Student: The site on serine acetyltransferase is a short strand flanked by loops, with greasy side chains mixed among polar groups. How does a binder cover it while replacing the hydrogen bonds those groups make with water?

The target sequence is MDIPTSTRIDGNPIVHHPVGLVISDNAHIENNVQLRQNTTIGVRRSGGPAPRLREGADIGANVVILGGVTVGERATIGAGSVVLIDIPPGAIAVGNPARIVRKDQ

The starting minibinder, 81 residues long, is SSDTIRLNRVTVRASQLSPEDLEKLRRDGKVYLDESSREENAAVLRRAGVPPSNPDVKLKLLSQEGDRVTLLVAWRIDESQ

Predicted complex (target, then binder):
């Protein structure tokens, strides 16, 4: 199991298949966030803002989340997505670049 | 599932870790806790939220500033949890 050395974790995430997971400094991972293999949570450029993943966000495998974006509570990020925008709570986002395909009502 | 873990980041005093495990952390950056060493590190594991009889716990040293030690704590879970 490869645990990132520079990780800041604000909660208690669940990691499925913890291989190839990279989380930058100052990224904020809240409780019960689900992460999967080959996923990058990082900055767009050195010294830039890092992502925040709110409680219960469900992140698919092979996802890239970059910059000072927020992934809302219980939002779902489809596998293989590149997230460069804020994702509302309960929303589903997919694609490269990711687009919101379903919003929580 | 055999490959699902929970993580937590905790900061503890060096005296709350067993001396042997702290030495391994400083030397190797990580340590796998066996059943006997869990009792010696019980306060750290309780702070991290590790269930009392969890068989698979790993500690990783993130930083140390004097007596303050910041760790990443990982433990295996049943996916149904």
């Amino acid at each position: 199991m490869d645990i990132p050395t520079s990780t800041r974790i604000d909660g208690n995430p669940i990691v499925h298949h913890p291989v190839g997971l990279v989380i930058s400094d100052n990224a904020h991972i809240e409780n019960n966030v689900q992460l999967r293999q080959n996923t990058t949570i990082g900055v767009r450029r050195s010294g830039g803002p890092a992502p925040r993943l709110r409680e219960g966000a469900d992140i698919g495998a092979n996802v890239v989340i970059l910059g000072g974006v927020t992934v809302g509570e219980r939002a779902t990020i489809g596998a293989g997505s590149v997230v460069l925008i804020d994702i509302p709570p309960g929303a589903i986002a997919v694609g490269n670049p990711a687009r919101i395909v379903r919003k929580d009502q | 599932s055999s490959d699902t873990i929970r993580l937590n980041r905790v900061t503890v005093r060096a005296s709350q870790l067993s001396p042997e495990d702290l030495e391994k952390l400083r030397r190797d950056g990580k340590v796998y806790l066996d059943e006997s060493s869990r009792e010696e590190n019980a306060a750290v594991l309780r702070r991290a939220g590790v269930p009392p009889s969890n068989p698979d716990v790993k500690l990783k040293l993130l930083s140390q500033e004097g007596d303050r030690v910041t760790l990443l704590v990982a433990w295996r879970i049943d996916e149904s949890q």

Tutor: It lays its first strand along the target's, pairing backbones with target Pro13, Val15 and His17, while neighboring strands meet the target's N-terminal loop. These structures and all the effects on binding are computed, so they may be mistaken.

Student: Step 1 changes the binder's arginine 6 to lysine and arginine 9 to isoleucine. What happens?

Tutor: The pair is predicted to impair binding severely. Arg6 hydrogen-bonds to target Asn32 and the Asn12 backbone, and lies against Ile14. Lysine keeps the charge but may not bridge those partners. Removing Arg9 should ease repulsion from target Arg8, yet the variant has no reliable placement, so its contacts are unknown.

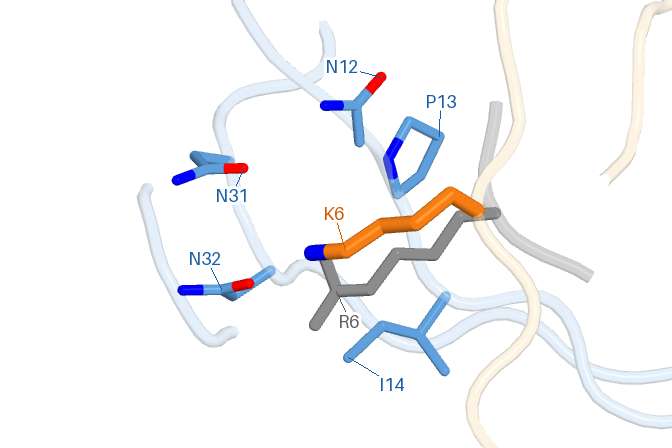
Arginine 6 to lysine near target Asn12, Ile14 and Asn32, with the old side chain gray, the new one orange and target residues blue. In every panel, a dashed line is a polar contact in that particular model; the text follows the consensus of the predictions, so the two can differ.

Student: Step 2 takes aspartate 3 to threonine and arginine 9 to glutamine.

Tutor: Predicted binding is impaired, and the pose becomes uncertain. Binder Asp3 hydrogen-bonds to target His17, beyond their backbone pairing. Neutral threonine may be a poorer partner, though the loss of Arg9 could also matter.

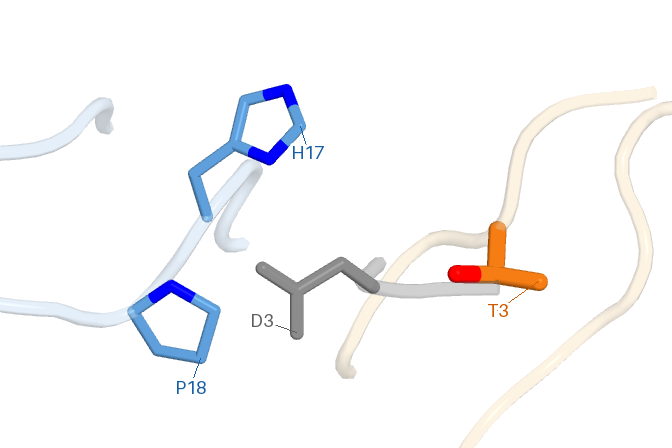
Aspartate 3 to threonine near target His17 and Pro18, with the variant laid onto the earlier pose.

Student: What about step 3, threonine 4 to arginine with leucine 72 to phenylalanine?

Tutor: This is also predicted to impair binding. Binder Thr4 hydrogen-bonds to target His16, and Leu72 rests against target Ile3. Both replacements are bulkier and might crowd those spots, but no dependable complex shows it.

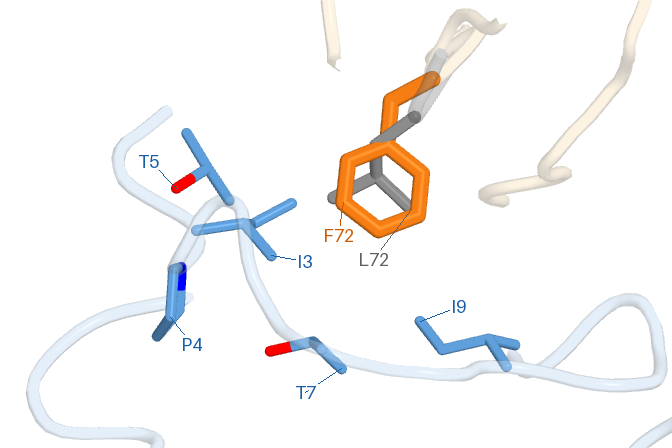
Leucine 72 to phenylalanine near target Ile3, Thr5 and Ile9.

Student: Step 4 is arginine 6 to glutamine and leucine 7 to methionine.

Tutor: These are expected to impair binding, leaving the docking unsettled. Glutamine lacks Arg6's reach and charge, while flexible methionine may fit less snugly than Leu7 against target Pro13 and Val15.

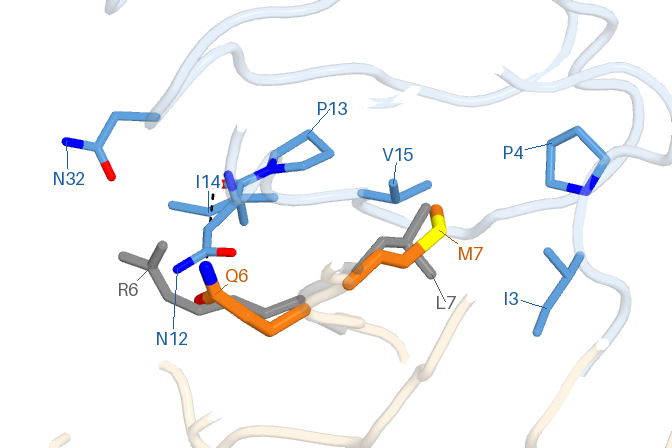
Arginine 6 to glutamine and leucine 7 to methionine near target Asn12, Pro13, Val15 and Asn32.

Student: And step 5, leucine 7 to isoleucine with glutamate 79 to proline?

Tutor: They are predicted to improve binding, and both enter the current lead. Ile7 keeps the backbone bond to target Pro13 and the contact with Val15, while its side chain meets Ile9 instead of Pro13. Isoleucine branches next to the backbone, which favors strands and may help here. Binder Glu79 only grazed target His16, and Pro79 makes no lasting contact, though it could stiffen its loop.

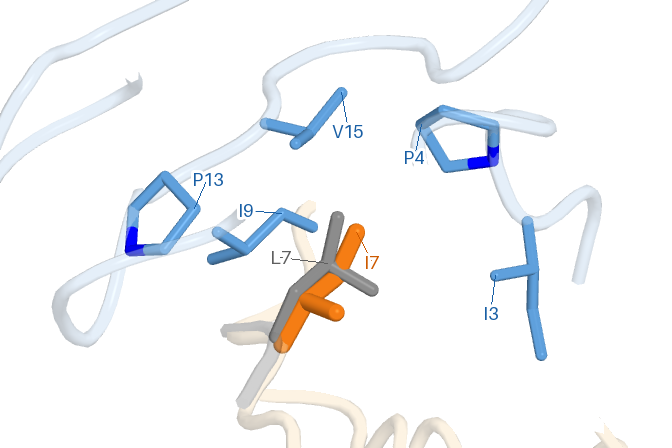
Leucine 7 to isoleucine near target Ile9, Pro13 and Val15.

Student: Step 6 pairs aspartate 3 to methionine with arginine 9 to isoleucine.

Tutor: The prediction is that binding is greatly impaired, with no trustworthy pose. Asp3 sits against target His17 and Arg9 near target Arg8. Hydrophobic side chains may be poorly suited to either polar setting.

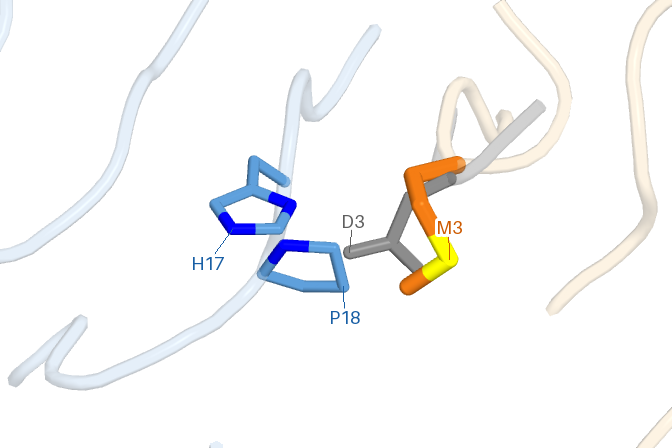
Aspartate 3 to methionine near target His17 and Pro18.

Student: How does step 7 fare, isoleucine 7 to valine and aspartate 56 to alanine?

Tutor: It is predicted to impair binding, and its placement is unclear. Valine keeps the branch but loses a carbon, perhaps leaving a gap beside target Ile9 and Val15. Binder Asp56 only brushes target Met1, though it might support the binder's fold.

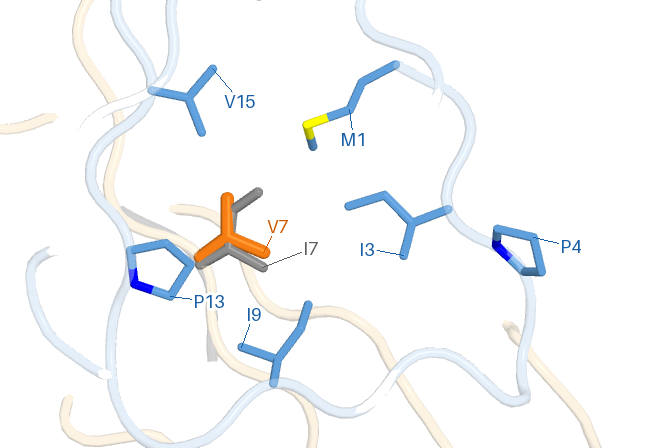
Isoleucine 7 to valine near target Ile9, Pro13 and Val15.

Student: Step 8 makes aspartate 3 to tyrosine and alanine 74 to isoleucine.

Tutor: Modelled binding is badly impaired, and no firm pose emerges. Tyrosine puts a large ring where Asp3 met target His17, and isoleucine adds bulk where Ala74 already touches target Ile3. Either could be too big.

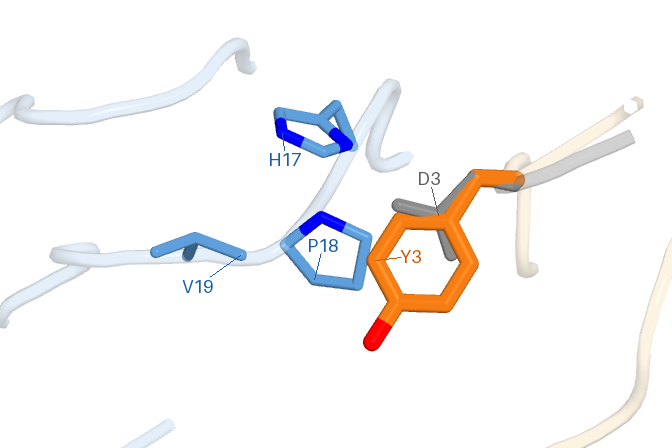
Aspartate 3 to tyrosine near target His17, Pro18 and Val19.

Student: In step 9, lysine 58 goes to proline and alanine 74 to leucine.

Tutor: Together they are predicted to impair binding sharply, with the arrangement left in doubt. Lys58 hydrogen-bonds to the backbone of target Met1 and leans on Ile3. Proline cannot donate that bond and tends to disrupt strands. Leucine again enlarges binder position 74, though neither enlargement comes alone.

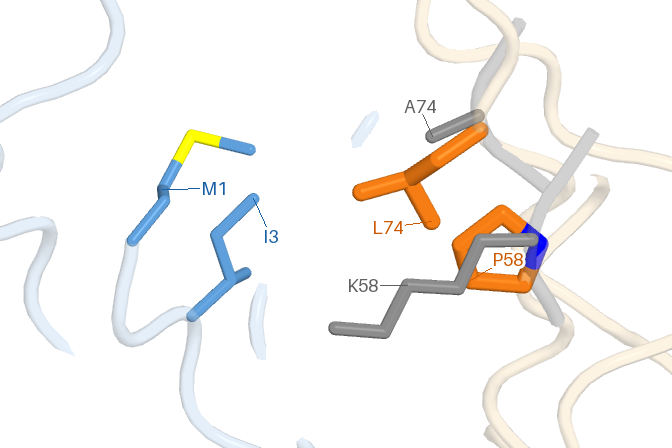
Lysine 58 to proline and alanine 74 to leucine near target Met1 and Ile3.

Student: What of step 10, isoleucine 5 to leucine and aspartate 56 to glutamate?

Tutor: Even these conservative substitutions are predicted to impair binding. Binder Ile5 nestles among target Met1, Val15 and Pro18, and leucine's shape may suit that patch less well. Asp56 has little target contact to lose. Without a credible pose, the cause stays open.

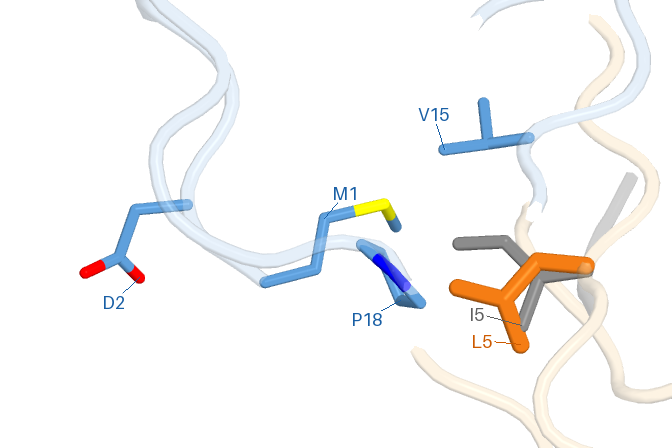
Isoleucine 5 to leucine near target Met1, Val15 and Pro18.

Student: Step 11 has lysine 60 to valine and isoleucine 77 to leucine.

Tutor: Binding is expected to be heavily impaired, and the binder finds no clear position. Lys60 lies against target Ile3, and valine gives up both its length and its charge. Binder Ile77 only skims target Ile14, so the lysine is the likelier loss.

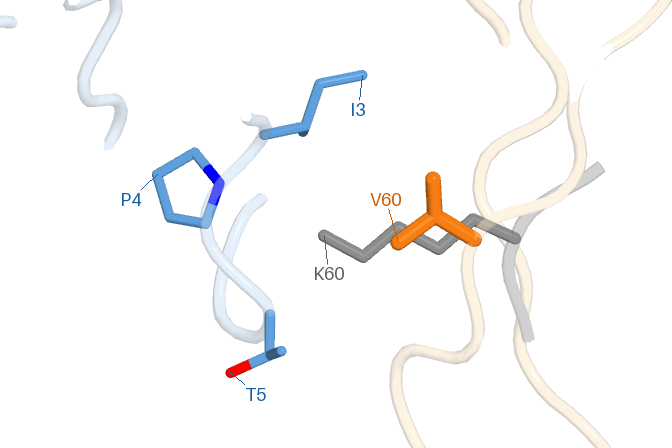
Lysine 60 to valine near target Ile3, Pro4 and Thr5.

Student: And step 12, aspartate 3 to serine with aspartate 56 to valine?

Tutor: They are predicted to impair binding greatly, again without a reliable complex. Serine is small and polar, so bulk cannot explain every setback at binder position 3. The carboxylate may matter beside target His17, although Asp56, near target Met1, loses one too.

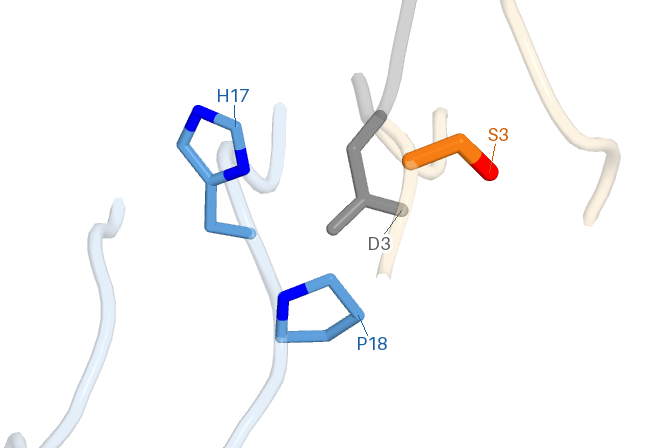
Aspartate 3 to serine near target His17 and Pro18.

Student: Step 13 brings asparagine 8 to serine and leucine 62 to lysine.

Tutor: This pair is predicted to improve binding and joins the current lead. Where Asn8 simply touched target Asn12, Ser8 hydrogen-bonds to it. Leu62 had no persistent contact by now, whereas the longer Lys62 reaches target Thr7. Binder Ile77 also settles against target Ile14. Both substitutions plausibly suit these polar partners, but their shares cannot be separated.

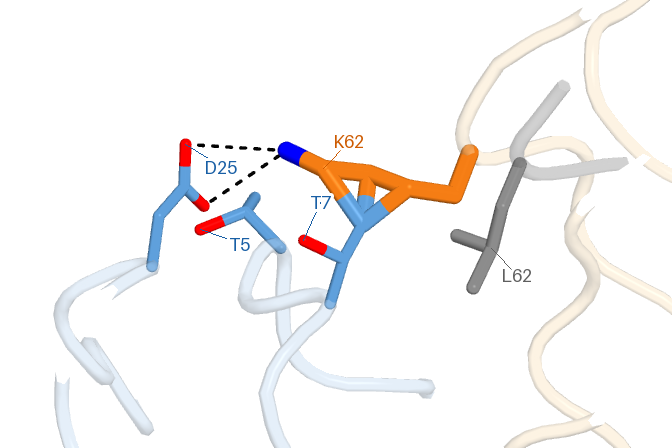
Leucine 62 to lysine near target Thr5, Thr7 and Asp25.

Student: Step 14 is isoleucine 5 to phenylalanine with proline 79 to glutamine.

Tutor: The combination is predicted to impair binding. Phe5 keeps the backbone bond to target Val15 and touches Pro18, but gives up Ile5's side-chain contacts with Met1 and Val15. Binder Ile7 gains a backbone bond to target Asn12 but leaves Pro4, and binder Lys58 releases target Met1 and Ile3. Gln79, like proline, hardly reaches target His16. A looser hold on the N-terminal loop may be the cost.

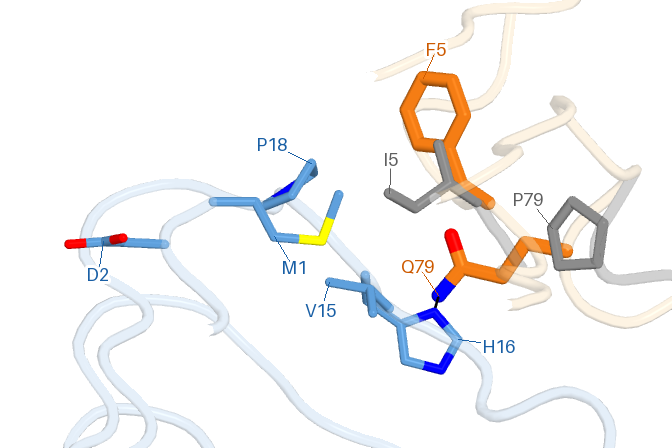
Isoleucine 5 to phenylalanine and proline 79 to glutamine near target Met1, Val15, His16 and Pro18.

Student: Step 15 combines isoleucine 5 to phenylalanine with leucine 72 to aspartate.

Tutor: Here binding is predicted to improve greatly, and both substitutions pass into the current lead. Phe5 makes the same contacts as in step 14. Leu72 lay against target Ile3, while Asp72 only grazes Ile3 and Ile9. Binder Ile7 now meets target Ile3 instead of Pro4, and binder Arg9 gains hydrogen bonds to the backbones of both. Binder Ser8 and Lys58 lose their bonds to target Asn12 and Met1.

Student: Why does phenylalanine fare so differently?

Tutor: Its companions differ, so the ring alone cannot take the credit. Removing Leu72 may let the target loop resettle, and aspartate might help position Arg9, but that is inference.

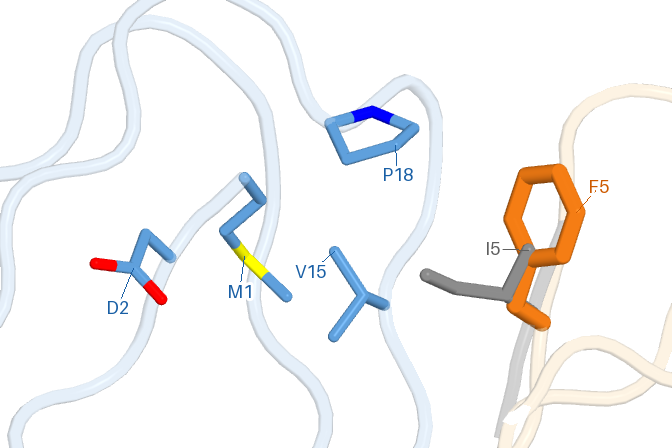
Isoleucine 5 to phenylalanine near target Met1, Val15 and Pro18.

Student: Step 16 changes threonine 4 to asparagine and isoleucine 77 to methionine.

Tutor: A large impairment of binding is predicted. Yet Asn4 touches and hydrogen-bonds to target His16 just as Thr4 did, and Met77 makes fuller contact with target Ile14. The contacts do not explain the result. Asparagine's lower preference for strands is one possibility.

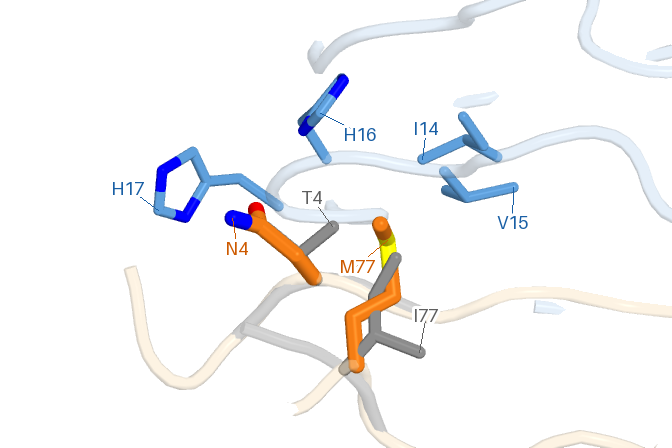
Threonine 4 to asparagine and isoleucine 77 to methionine near target Ile14 and His16.

Student: What about step 17, arginine 9 to tyrosine and lysine 62 to leucine?

Tutor: They are predicted to impair binding severely, leaving no convincing pose. Arg9 now hydrogen-bonds to the backbone of target Ile3, Pro4, Thr5 and Thr7. Lys62 forms a salt bridge with target Asp2 and bonds to the Ile3 backbone. Tyrosine and leucine are unlikely to reproduce that network.

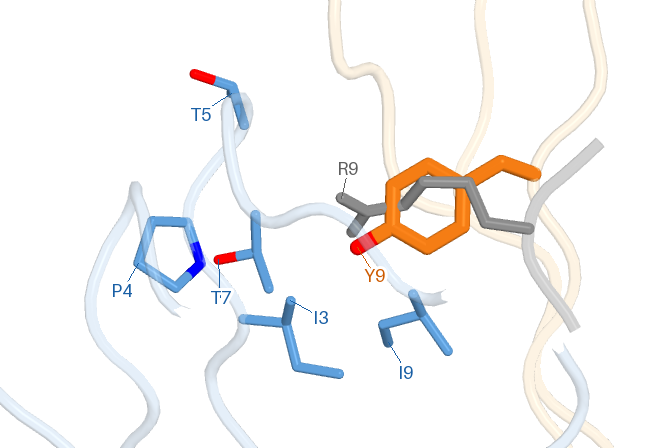
Arginine 9 to tyrosine near target Ile3, Pro4, Thr5, Thr7 and Ile9.

Student: Step 18 takes arginine 6 to tyrosine and serine 8 to alanine.

Tutor: Computed binding is strongly impaired, and the pose is doubtful. Ser8 now only brushes target Gly11 and Asn12, so suspicion falls on losing Arg6. A rigid ring probably cannot copy its bonds to target Asn12 and Asn32.

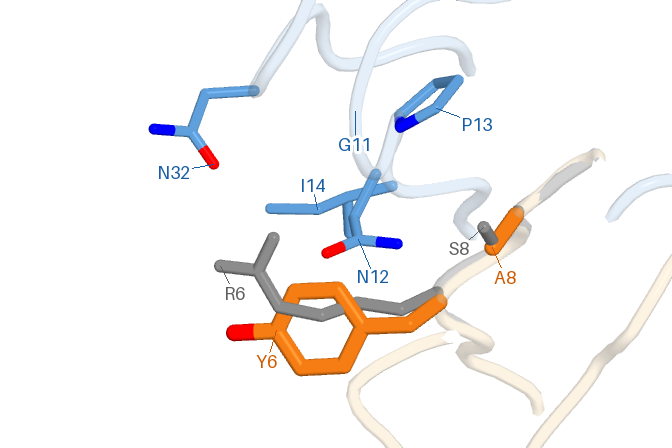
Arginine 6 to tyrosine and serine 8 to alanine near target Gly11, Asn12, Ile14 and Asn32.

Student: And step 19, serine 1 to threonine with serine 53 to aspartate?

Tutor: Predicted binding is essentially unchanged, and the current lead stays. Ser1 only grazed target His17, and Thr1 makes no stable contact. Neither residue at binder position 53 engages the target, which fits the small effect.

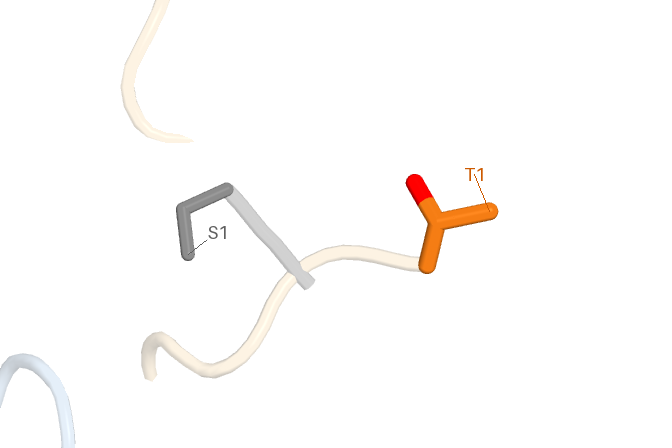
Serine 1 to threonine, with the old binder laid onto the new pose and no target residue close enough to draw.

Student: Which design comes out best overall?

Tutor: The one from step 15, carrying Phe5, Ile7, Ser8, Lys62, Asp72 and Pro79. It is predicted to bind far better than the start, with a confidently modelled interface.

Its sequence is SSDTFRISRVTVRASQLSPEDLEKLRRDGKVYLDESSREENAAVLRRAGVPPSNPDVKLKLKSQEGDRVTLDVAWRIDPSQ

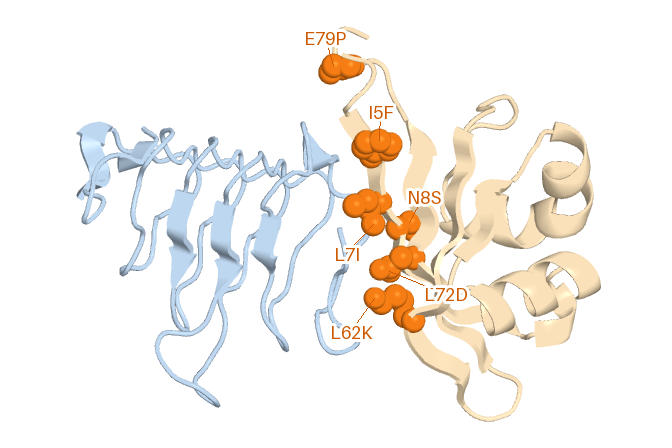
The final complex, with the target pale blue, the binder pale orange and side chains that differ from the start as orange spheres.

Student: So what does this target want from a binder?

Tutor: The predictions favor an extended stretch whose positions 3, 5 and 7 pair backbones with target His17, Val15 and Pro13. They favor aspartate at 3 beside His17, threonine at 4 for His16, arginine at 6 for Asn12 and Asn32, and isoleucine at 7 against Ile3 and Val15. Phenylalanine at 5, over target Pro18, is favored in company with aspartate at 72.

The target's N-terminal loop appears to want long, positive hydrogen-bond donors: binder Arg9 for its backbone, and Lys60 and Lys62 for both its backbone and Asp2.

The predictions discourage replacing those charged residues with hydrophobic ones, enlarging binder Ala74, shortening Ile7 or putting proline in the strand at 58. Since every substitution comes with a partner, these preferences are firmest where the pattern repeats, at binder Asp3, Arg6 and Arg9.